Q: What is the target, and where is its site?

A: It is a DUF1871 domain-containing protein from Actinomycetes. The modelled site spans a helical surface and an adjoining loop.

Q: The target sequence is: MTTEDLDESARRQGNLRYLLNLWDPIGVADLVQDEYDCLLAPLWRRLSSGSSRADISEYLWYELEEHFGLDPAAHGVDAFANRLVALAGAWDGMTRER

The starting antibody Fv is: VH: QVQLQESGPGLVKPSETLSLTCTVSGFPVNSYSGHWVRQAPGKGLEWLGVINRHGYTLYNTPFTSRLTISVDTSKNQFSLKLSSVTAADTAVYYCARSDRKAFDHWGQGTLVTVSS VL: EIVLTQSPDFQSVTPKEKVTITCRASQSVYFGVHWYQQKPDQSPKLLIKHATESVSGIPSRFSGSGSGTDFTLTINSLEAEDAATYYCQQAYISPPTFGQGTKLEIK

Computed backbone of the complex, before any changes:
């Protein structure tokens, strides 16, 4: 594991955190940056393993409803899940070639 | 049609309290975060603080003891009070809203001069 | 607090040329940089959000790139109306902070 690998991993985690705070279903991201940090590891695992947008949406729906006590229909879950999958799509593909 | 407009006195004496109001239209004031940003003459932009859609506030560190931001949902307004002003507080004051952390709409700005 | 350093502070430019303005953050802000244009006696206007995203109503000659610590605003084929001061702003961590500004003038 090189310093560059650790930096890239930190960058990817930070970009995921940024998108979570941009989505901000509770409406506190102007004040704090760690409200959604409990979602980072579960989302990282799902996105790194290639989970579908639908699987990501199902996870987010569950967390909004059961964890945050919010109405998932009011928070654009499918659109946000698409953004997460698009972000993860850029994480690999740099390892090929000669 | 989203609009924000600052109002308040343009001249404030040293040691007194600067008080400004941002009147918003085209959206409920409690549906987006409201910010105050100022710009001293010929200088850059300085963020002062925010009131979020739930009424919670955060102030930039130099202003935590002097700044109050509040909201009046019945008038669709949010406001700024800055106490104990000096000449260093002379600036154009802007209100702005943020959408996903970008300041997408700004008021026209109001010059406040602190002078005896 | 995160310091944003813009380059250059000032640039005199010829119409139709490509102009680049850079913004460097003192620590990673990921995609959390926005760009604003401010003409004399006017309020700032949002040009680019989240480093690279276009804003409705902004001419397509404006584009943004970068992530992490190094960001660029590009104006392809400069027009006379683009004479203004440009600011980058980070919104990743509170307090949001602005770069010192880059003033563009037309030759």
């Amino acid at each position: 594991m090189t310093t560059e690998d650790l930096d890239e991993s930190a960058r990817r985690q930070g970009n995921l955190r940024y998108l979570l705070n941009l989505w901000d279903p509770i409406g506190v991201a102007d004040l704090v940056q760690d409200e959604y940090d409990c979602l980072l590891a579960p989302l990282w695992r799902r996105l790194s393993s290639g989970s579908s947008r639908a699987d990501i949406s199902e996870y987010l729906w569950y967390e909004l409803e059961e964890h945050f006590g919010l109405d998932p229909a009011a928070h654009g879950v499918d659109a946000f899940a698409n953004r997460l999958v698009a972000l993860a799509g850029a994480w690999d593909g740099m390892t090929r070639e000669r | 049609q989203v609009q924000l407009q600052e109002s308040g006195p343009g001249l404030v004496k040293p040691s007194e309290t600067l008080s400004l109001t941002c009147t918003v239209s085209g959206f409920p004031v409690n549906s987006y975060s409201g910010h105050w940003v100022r710009q001293a003459p010929g200088k850059g932009l300085e963020w002062l603080g925010v009131i979020n859609r739930h009424g919670y506030t955060l102030y930039n560190t130099p202003f935590t003891s002097r700044l109050t931001i509040s909201v009046d949902t019945s008038k669709n307004q949010f406001s700024l009070k800055l106490s104990s002003v000096t000449a260093a507080d002379t600036a154009v004051y802007y209100c702005a809203r943020s959408d996903r952390k970008a300041f997408d709409h700004w008021g026209q700005g109001t010059l406040v001069t602190v002078s005896s | 607090e995160i310091v944003l350093t813009q380059s250059p502070d000032f640039q005199s430019v010829t119409p139709k040329e490509k102009v680049t303005i850079t913004c460097r953050a003192s620590q990673s802000v990921y995609f959390g940089v926005h760009w604003y244009q401010q003409k004399p006696d006017q309020s700032p206007k949002l040009l680019i959000k989240h480093a690279t995203e276009s804003v409705s109503g902004i001419p397509s000659r404006f584009s943004g790139s970068g992530s992490g610590t190094d960001f660029t605003l590009t104006i392809n084929s400069l027009e006379a109306e683009d004479a203004a001061t440009y600011y980058c702003q980070q919104a990743y961590i509170s307090p949001p902070t602005f770069g010192q500004g880059t003033k563009l003038e037309i030759k």

How should I read the comparisons?

A: Every structure and binding outcome here is a computational prediction rather than a measurement. Each step is compared with the best design so far. Antibody residues are marked VH or VL, and all others belong to the target. Numbering is sequential along each chain.

Q: What does VL F31N do in CDR-L1?

A: The starting design has no reliable pose, so the phenylalanine's partners are unknown. The variant is predicted to bind worse and is dropped. Its placement is also uncertain, leaving no contacts to explain why.

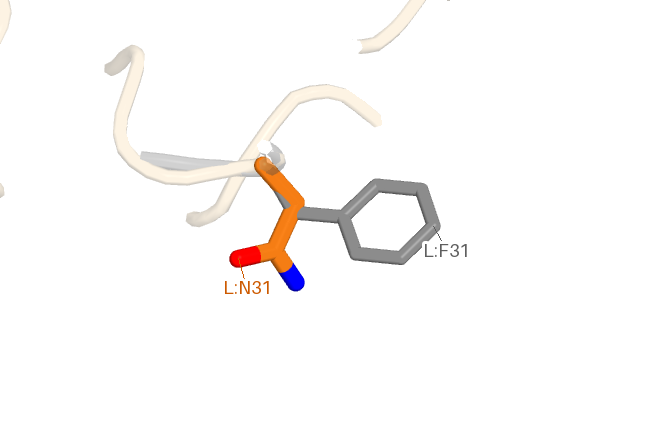
VL F31N is overlaid with the old side chain gray and the new orange; target residues, blue in close-ups, are too distant to appear. Dashes in these pictures mark polar contacts in a single prediction; only those that persist from model to model count as bonds in the text.

Q: And VL F31Q?

A: With the same phenylalanine replaced, computed binding goes down. The model again settles on no pose that could supply a reason, and the starting design stays.

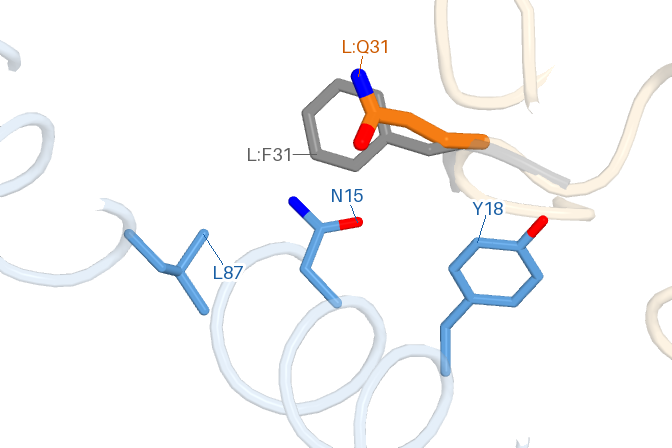
VL F31Q is shown with target Asn15, Tyr18 and Leu87.

Q: What about VH R100E in CDR-H3?

A: The arginine's contacts are likewise unknown. The modelled interface improves greatly, making this the best design so far. The glutamate rests against Leu22 and forms a salt bridge with Arg83. The charge reversal probably turns repulsion between two arginines into attraction.

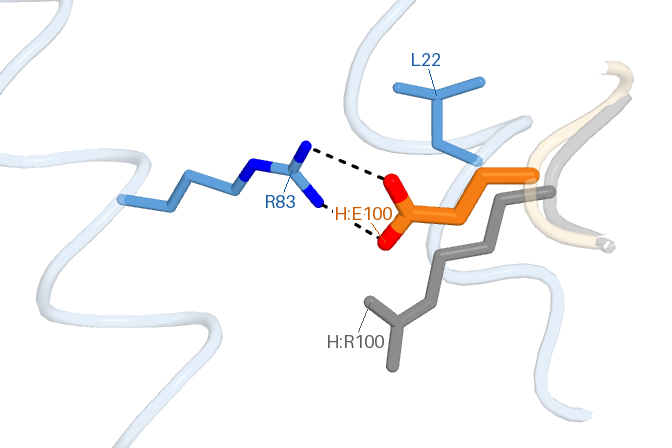
VH R100E is shown with target Leu22 and Arg83.

Q: How does VH R53E fare in CDR-H2?

A: The arginine hydrogen-bonds to the backbone of Pro25. Its replacement is predicted to be very harmful and is discarded. No dependable pose remains. Glutamate cannot donate that bond, and a positive side chain probably better suits a loop carrying Asp24 and Asp30.

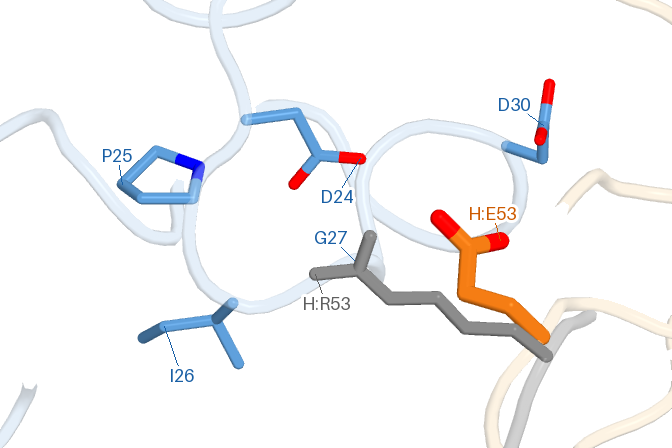
VH R53E is laid onto the earlier pose beside target Asp24, Pro25, Ile26, Gly27 and Asp30.

Q: What happens with VL A91D in CDR-L3?

A: The alanine only grazes Tyr18. Computed binding goes down sharply, so alanine stays. The aspartate presses against Tyr18 and hydrogen-bonds to it, but VH Asn52 loses contact with Leu31, and VL Ser94 loses its bond to Gln33. A larger side chain here may disturb the fit elsewhere.

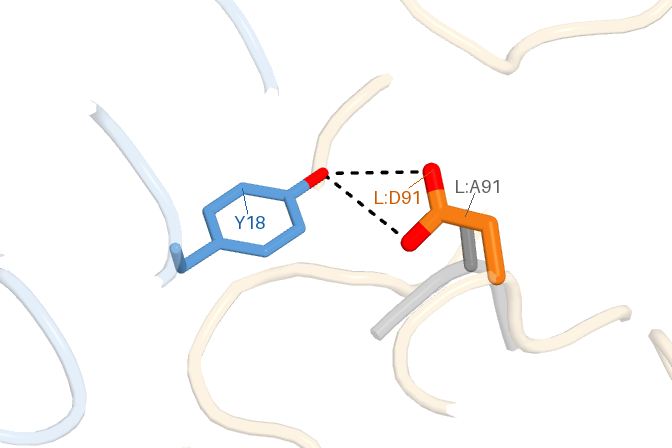
VL A91D is shown with target Tyr18.

Q: And VH V50I in CDR-H2 together with VL A91V?

A: VH Val50 lies against Asp30, while VL Ala91 brushes Tyr18. The pair is predicted to bind worse and is not kept. Both contacts persist and VH Tyr56 settles against Leu31, but VH Asn52 leaves Leu31, VH Arg53 loses its Pro25 bond, and VH Glu100 leaves Leu22. Added bulk may shift the loops, though neither replacement can be blamed alone.

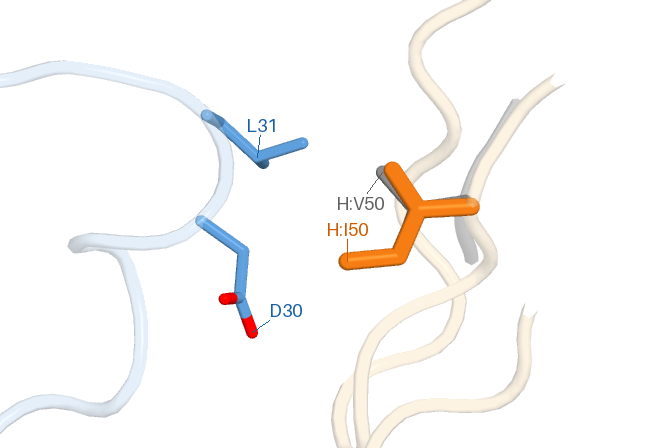
VH V50I is shown with target Asp30 and Leu31.

Q: What does VL H50F do in CDR-L2?

A: The histidine hydrogen-bonds to Tyr18 and nestles against it and Leu22. The modelled interface deteriorates, so histidine stays. Phenylalanine retains only Leu22. Although VL Tyr30 and VH Tyr56 gain packing, the VH Glu100 salt bridge, the VH Arg53 bond and the contact of VH Lys101 with Leu22 disappear. Histidine's small polar ring may help align the interface.

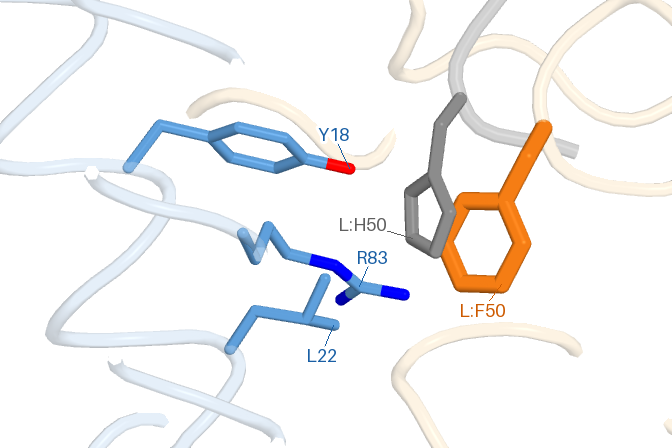
VL H50F is shown with target Tyr18, Leu22 and Arg83.

Q: What about VH Y56E in CDR-H2?

A: The tyrosine scarcely reaches Leu31. This replacement is predicted to be helpful and is carried forward. Glutamate only skims Val28 and Leu31, so the contacts do not explain the gain.

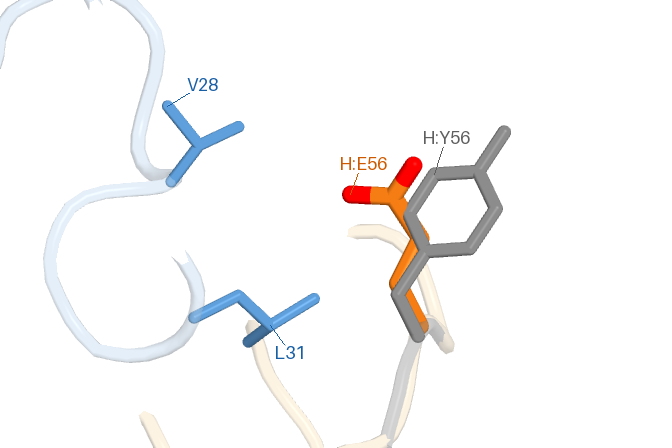
VH Y56E is shown with target Val28 and Leu31.

Q: How does VL F31A fare alongside VL I93Y in CDR-L3?

A: The phenylalanine now lies against Asn15 and Tyr18, and the isoleucine against Gln33. Computed binding goes up, and both replacements join the best design so far. Alanine keeps the Tyr18 contact and hydrogen-bonds to Asn15 through its own backbone, while tyrosine keeps Gln33. VL Tyr92 gains a bond to the Gly14 backbone. These new bonds may account for the gain, but the credit cannot be divided.

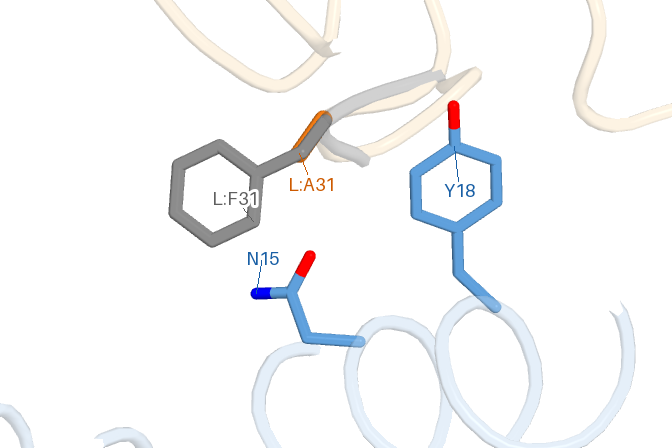
VL F31A is shown with target Asn15 and Tyr18.

Q: And VH R53Y with VL H50Y?

A: The arginine bonds to the Pro25 backbone, and the histidine engages Tyr18 and Leu22. This variant is predicted to bind far worse and is set aside. It has no trustworthy pose. Bulky tyrosines may fail to reproduce the original hydrogen bonds, though either replacement could be responsible.

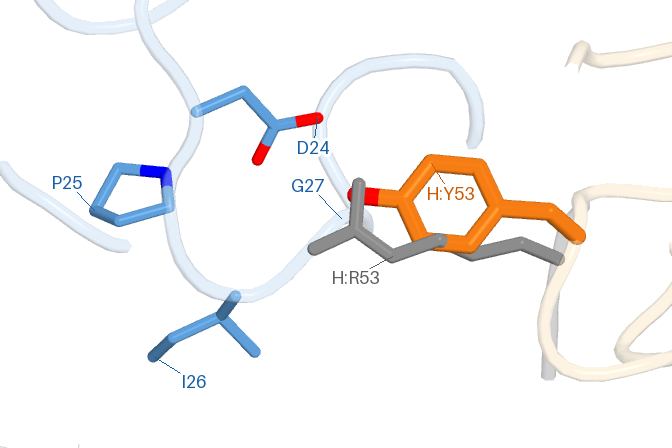
VH R53Y is shown with target Asp24, Pro25, Ile26 and Gly27.

Q: What happens with VL G32R in CDR-L1?

A: The glycine makes glancing contact with Tyr18. The modelled interface deteriorates severely, so glycine stays. The antibody can no longer be placed reliably, perhaps because arginine finds no room against the helix.

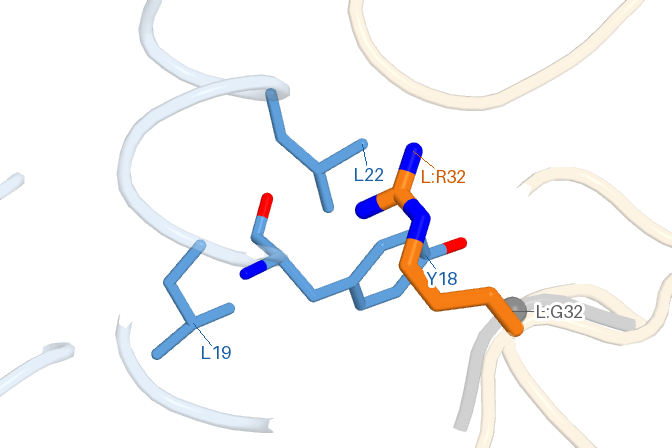
VL G32R is laid onto the earlier pose beside target Tyr18, Leu19 and Leu22.

Q: What does VH H54R do in CDR-H2?

A: The histidine hydrogen-bonds to the Ile26 backbone and touches Gly27. Computed binding is about unchanged, and the replacement is not adopted. Arginine lies along Ile26, Gly27 and Val28, while VH Arg53 gains a bond to the Asp24 backbone. These contacts may offset the lost bond.

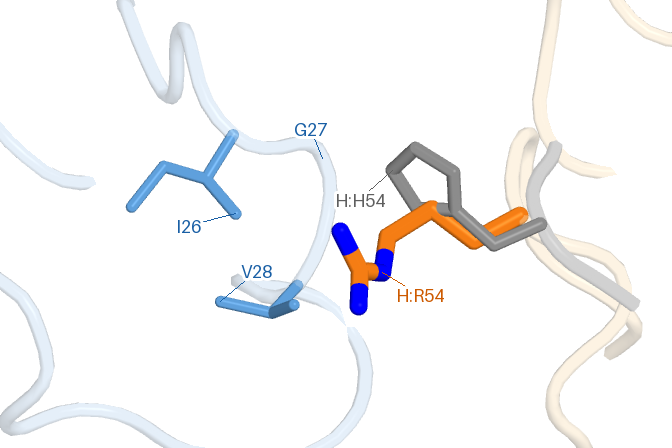
VH H54R is shown with target Ile26, Gly27 and Val28.

Q: How about VH V50G?

A: The valine sits against Asp30. This step is predicted to be very harmful, so valine stays. Glycine makes no lasting target contact, and VL Tyr92 loses its bonds to Arg17 and the Gly14 backbone. Valine may be a suitably sized support for the wider interface.

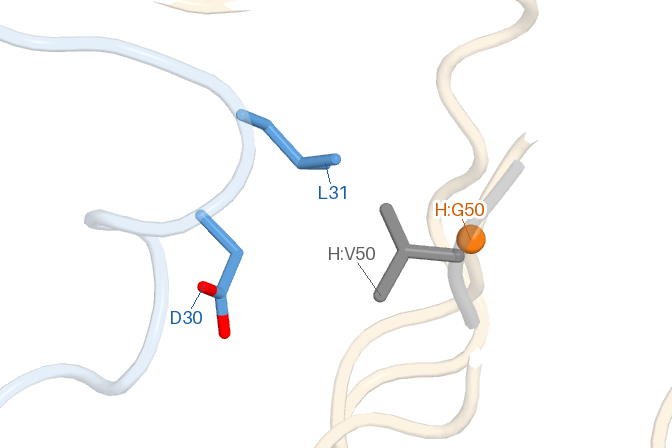
VH V50G is shown with target Asp30 and Leu31.

Q: And VH D99A in CDR-H3?

A: The aspartate has no consistent target partner. Its replacement is predicted to be harmless, but brings no clear gain and is not kept. Alanine also lacks a partner, suggesting this side chain contributes little.

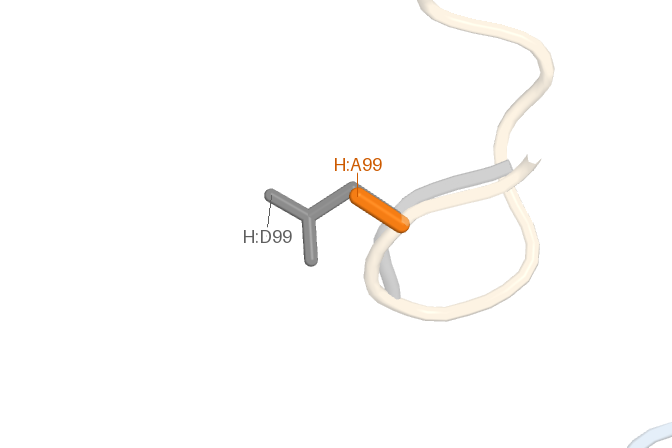
VH D99A is shown with no target residue near enough to draw.

Q: What about VH K101A in the same loop?

A: The lysine leans on Leu22 and hydrogen-bonds to the Ala29 backbone. Computed binding goes down steeply, so lysine stays. Alanine keeps neither contact, and the VL contacts rearrange: VL Tyr30 trades Arg11 for Tyr18, VL Ala31 switches its bond from Asn15 to Tyr18, VL Tyr92 bonds to Asn21, and VL His50 loses its Tyr18 packing. Lysine's reach across helix and loop probably steadies the pose.

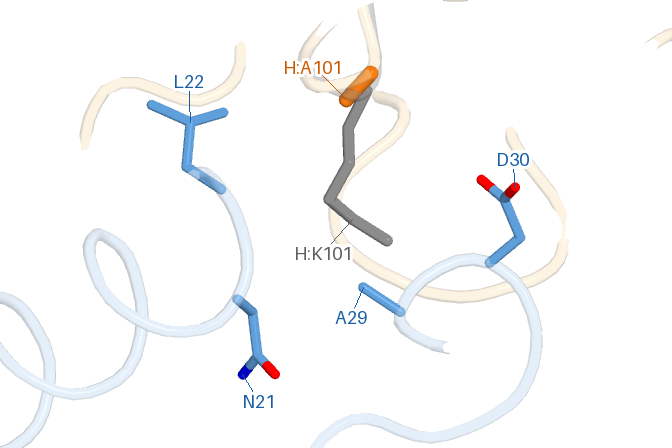
VH K101A is shown with target Asn21, Leu22, Ala29 and Asp30.

Q: How do VL H50Y and VL A91V fare together?

A: The histidine bonds to Tyr18 and touches Leu22, while the alanine just reaches Tyr18. The pair is predicted to bind far worse and is dropped. No reliable pose emerges. Crowding around Tyr18 is plausible, but neither replacement is isolated.

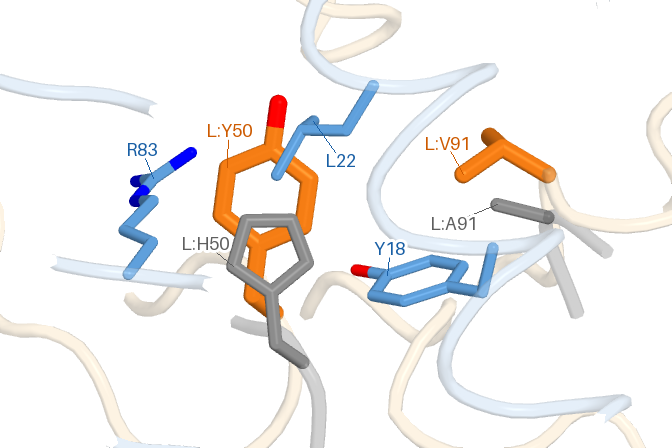
VL H50Y and VL A91V are shown with target Tyr18, Leu22 and Arg83.

Q: Which design is best overall?

A: The one carrying VH R100E, VH Y56E, VL F31A and VL I93Y. It has a confidently modelled interface and is predicted to bind far better than the start.

Its sequence is: VH: QVQLQESGPGLVKPSETLSLTCTVSGFPVNSYSGHWVRQAPGKGLEWLGVINRHGETLYNTPFTSRLTISVDTSKNQFSLKLSSVTAADTAVYYCARSDEKAFDHWGQGTLVTVSS VL: EIVLTQSPDFQSVTPKEKVTITCRASQSVYAGVHWYQQKPDQSPKLLIKHATESVSGIPSRFSGSGSGTDFTLTINSLEAEDAATYYCQQAYYSPPTFGQGTKLEIK

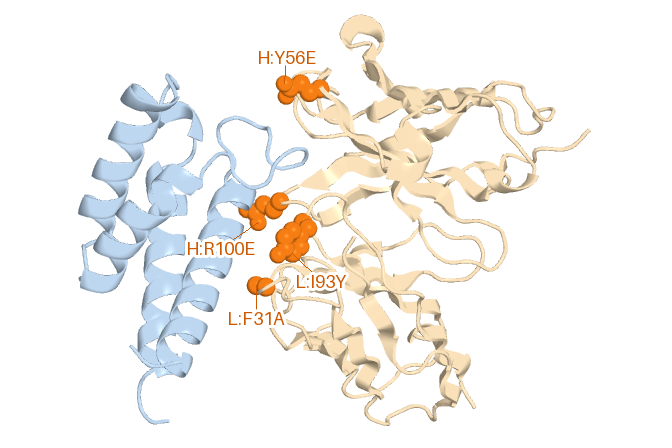
The final complex shows the target in pale blue and the antibody in pale orange, with side chains that differ from the start as orange spheres.

Q: What does this target want from a binder?

A: Near Arg83, the predictions favor negative charge, supplied by VH Glu100 and VL Glu53. Along the target's loop they favor hydrogen-bond donors, especially the long, positive VH Arg53 and VH Lys101. VH Ser33, VH Asn52, VH His54 and VL Ser94 add further bonds, while the nonpolar VH Val50 and VH Leu58 meet Asp30 and Leu31.

Around Tyr18, they favor the polar ring of VL His50 and small residues at VL 31, 32 and 91, with aromatic VL Tyr30 and VL Tyr92 covering the neighbouring helix surface. VH 54 tolerates arginine, and VH 99 alanine.

The predictions argue against positive charge at VH 100, negative charge at VH 53, stripping the side chains from VH 50 or VH 101, and adding bulk around Tyr18.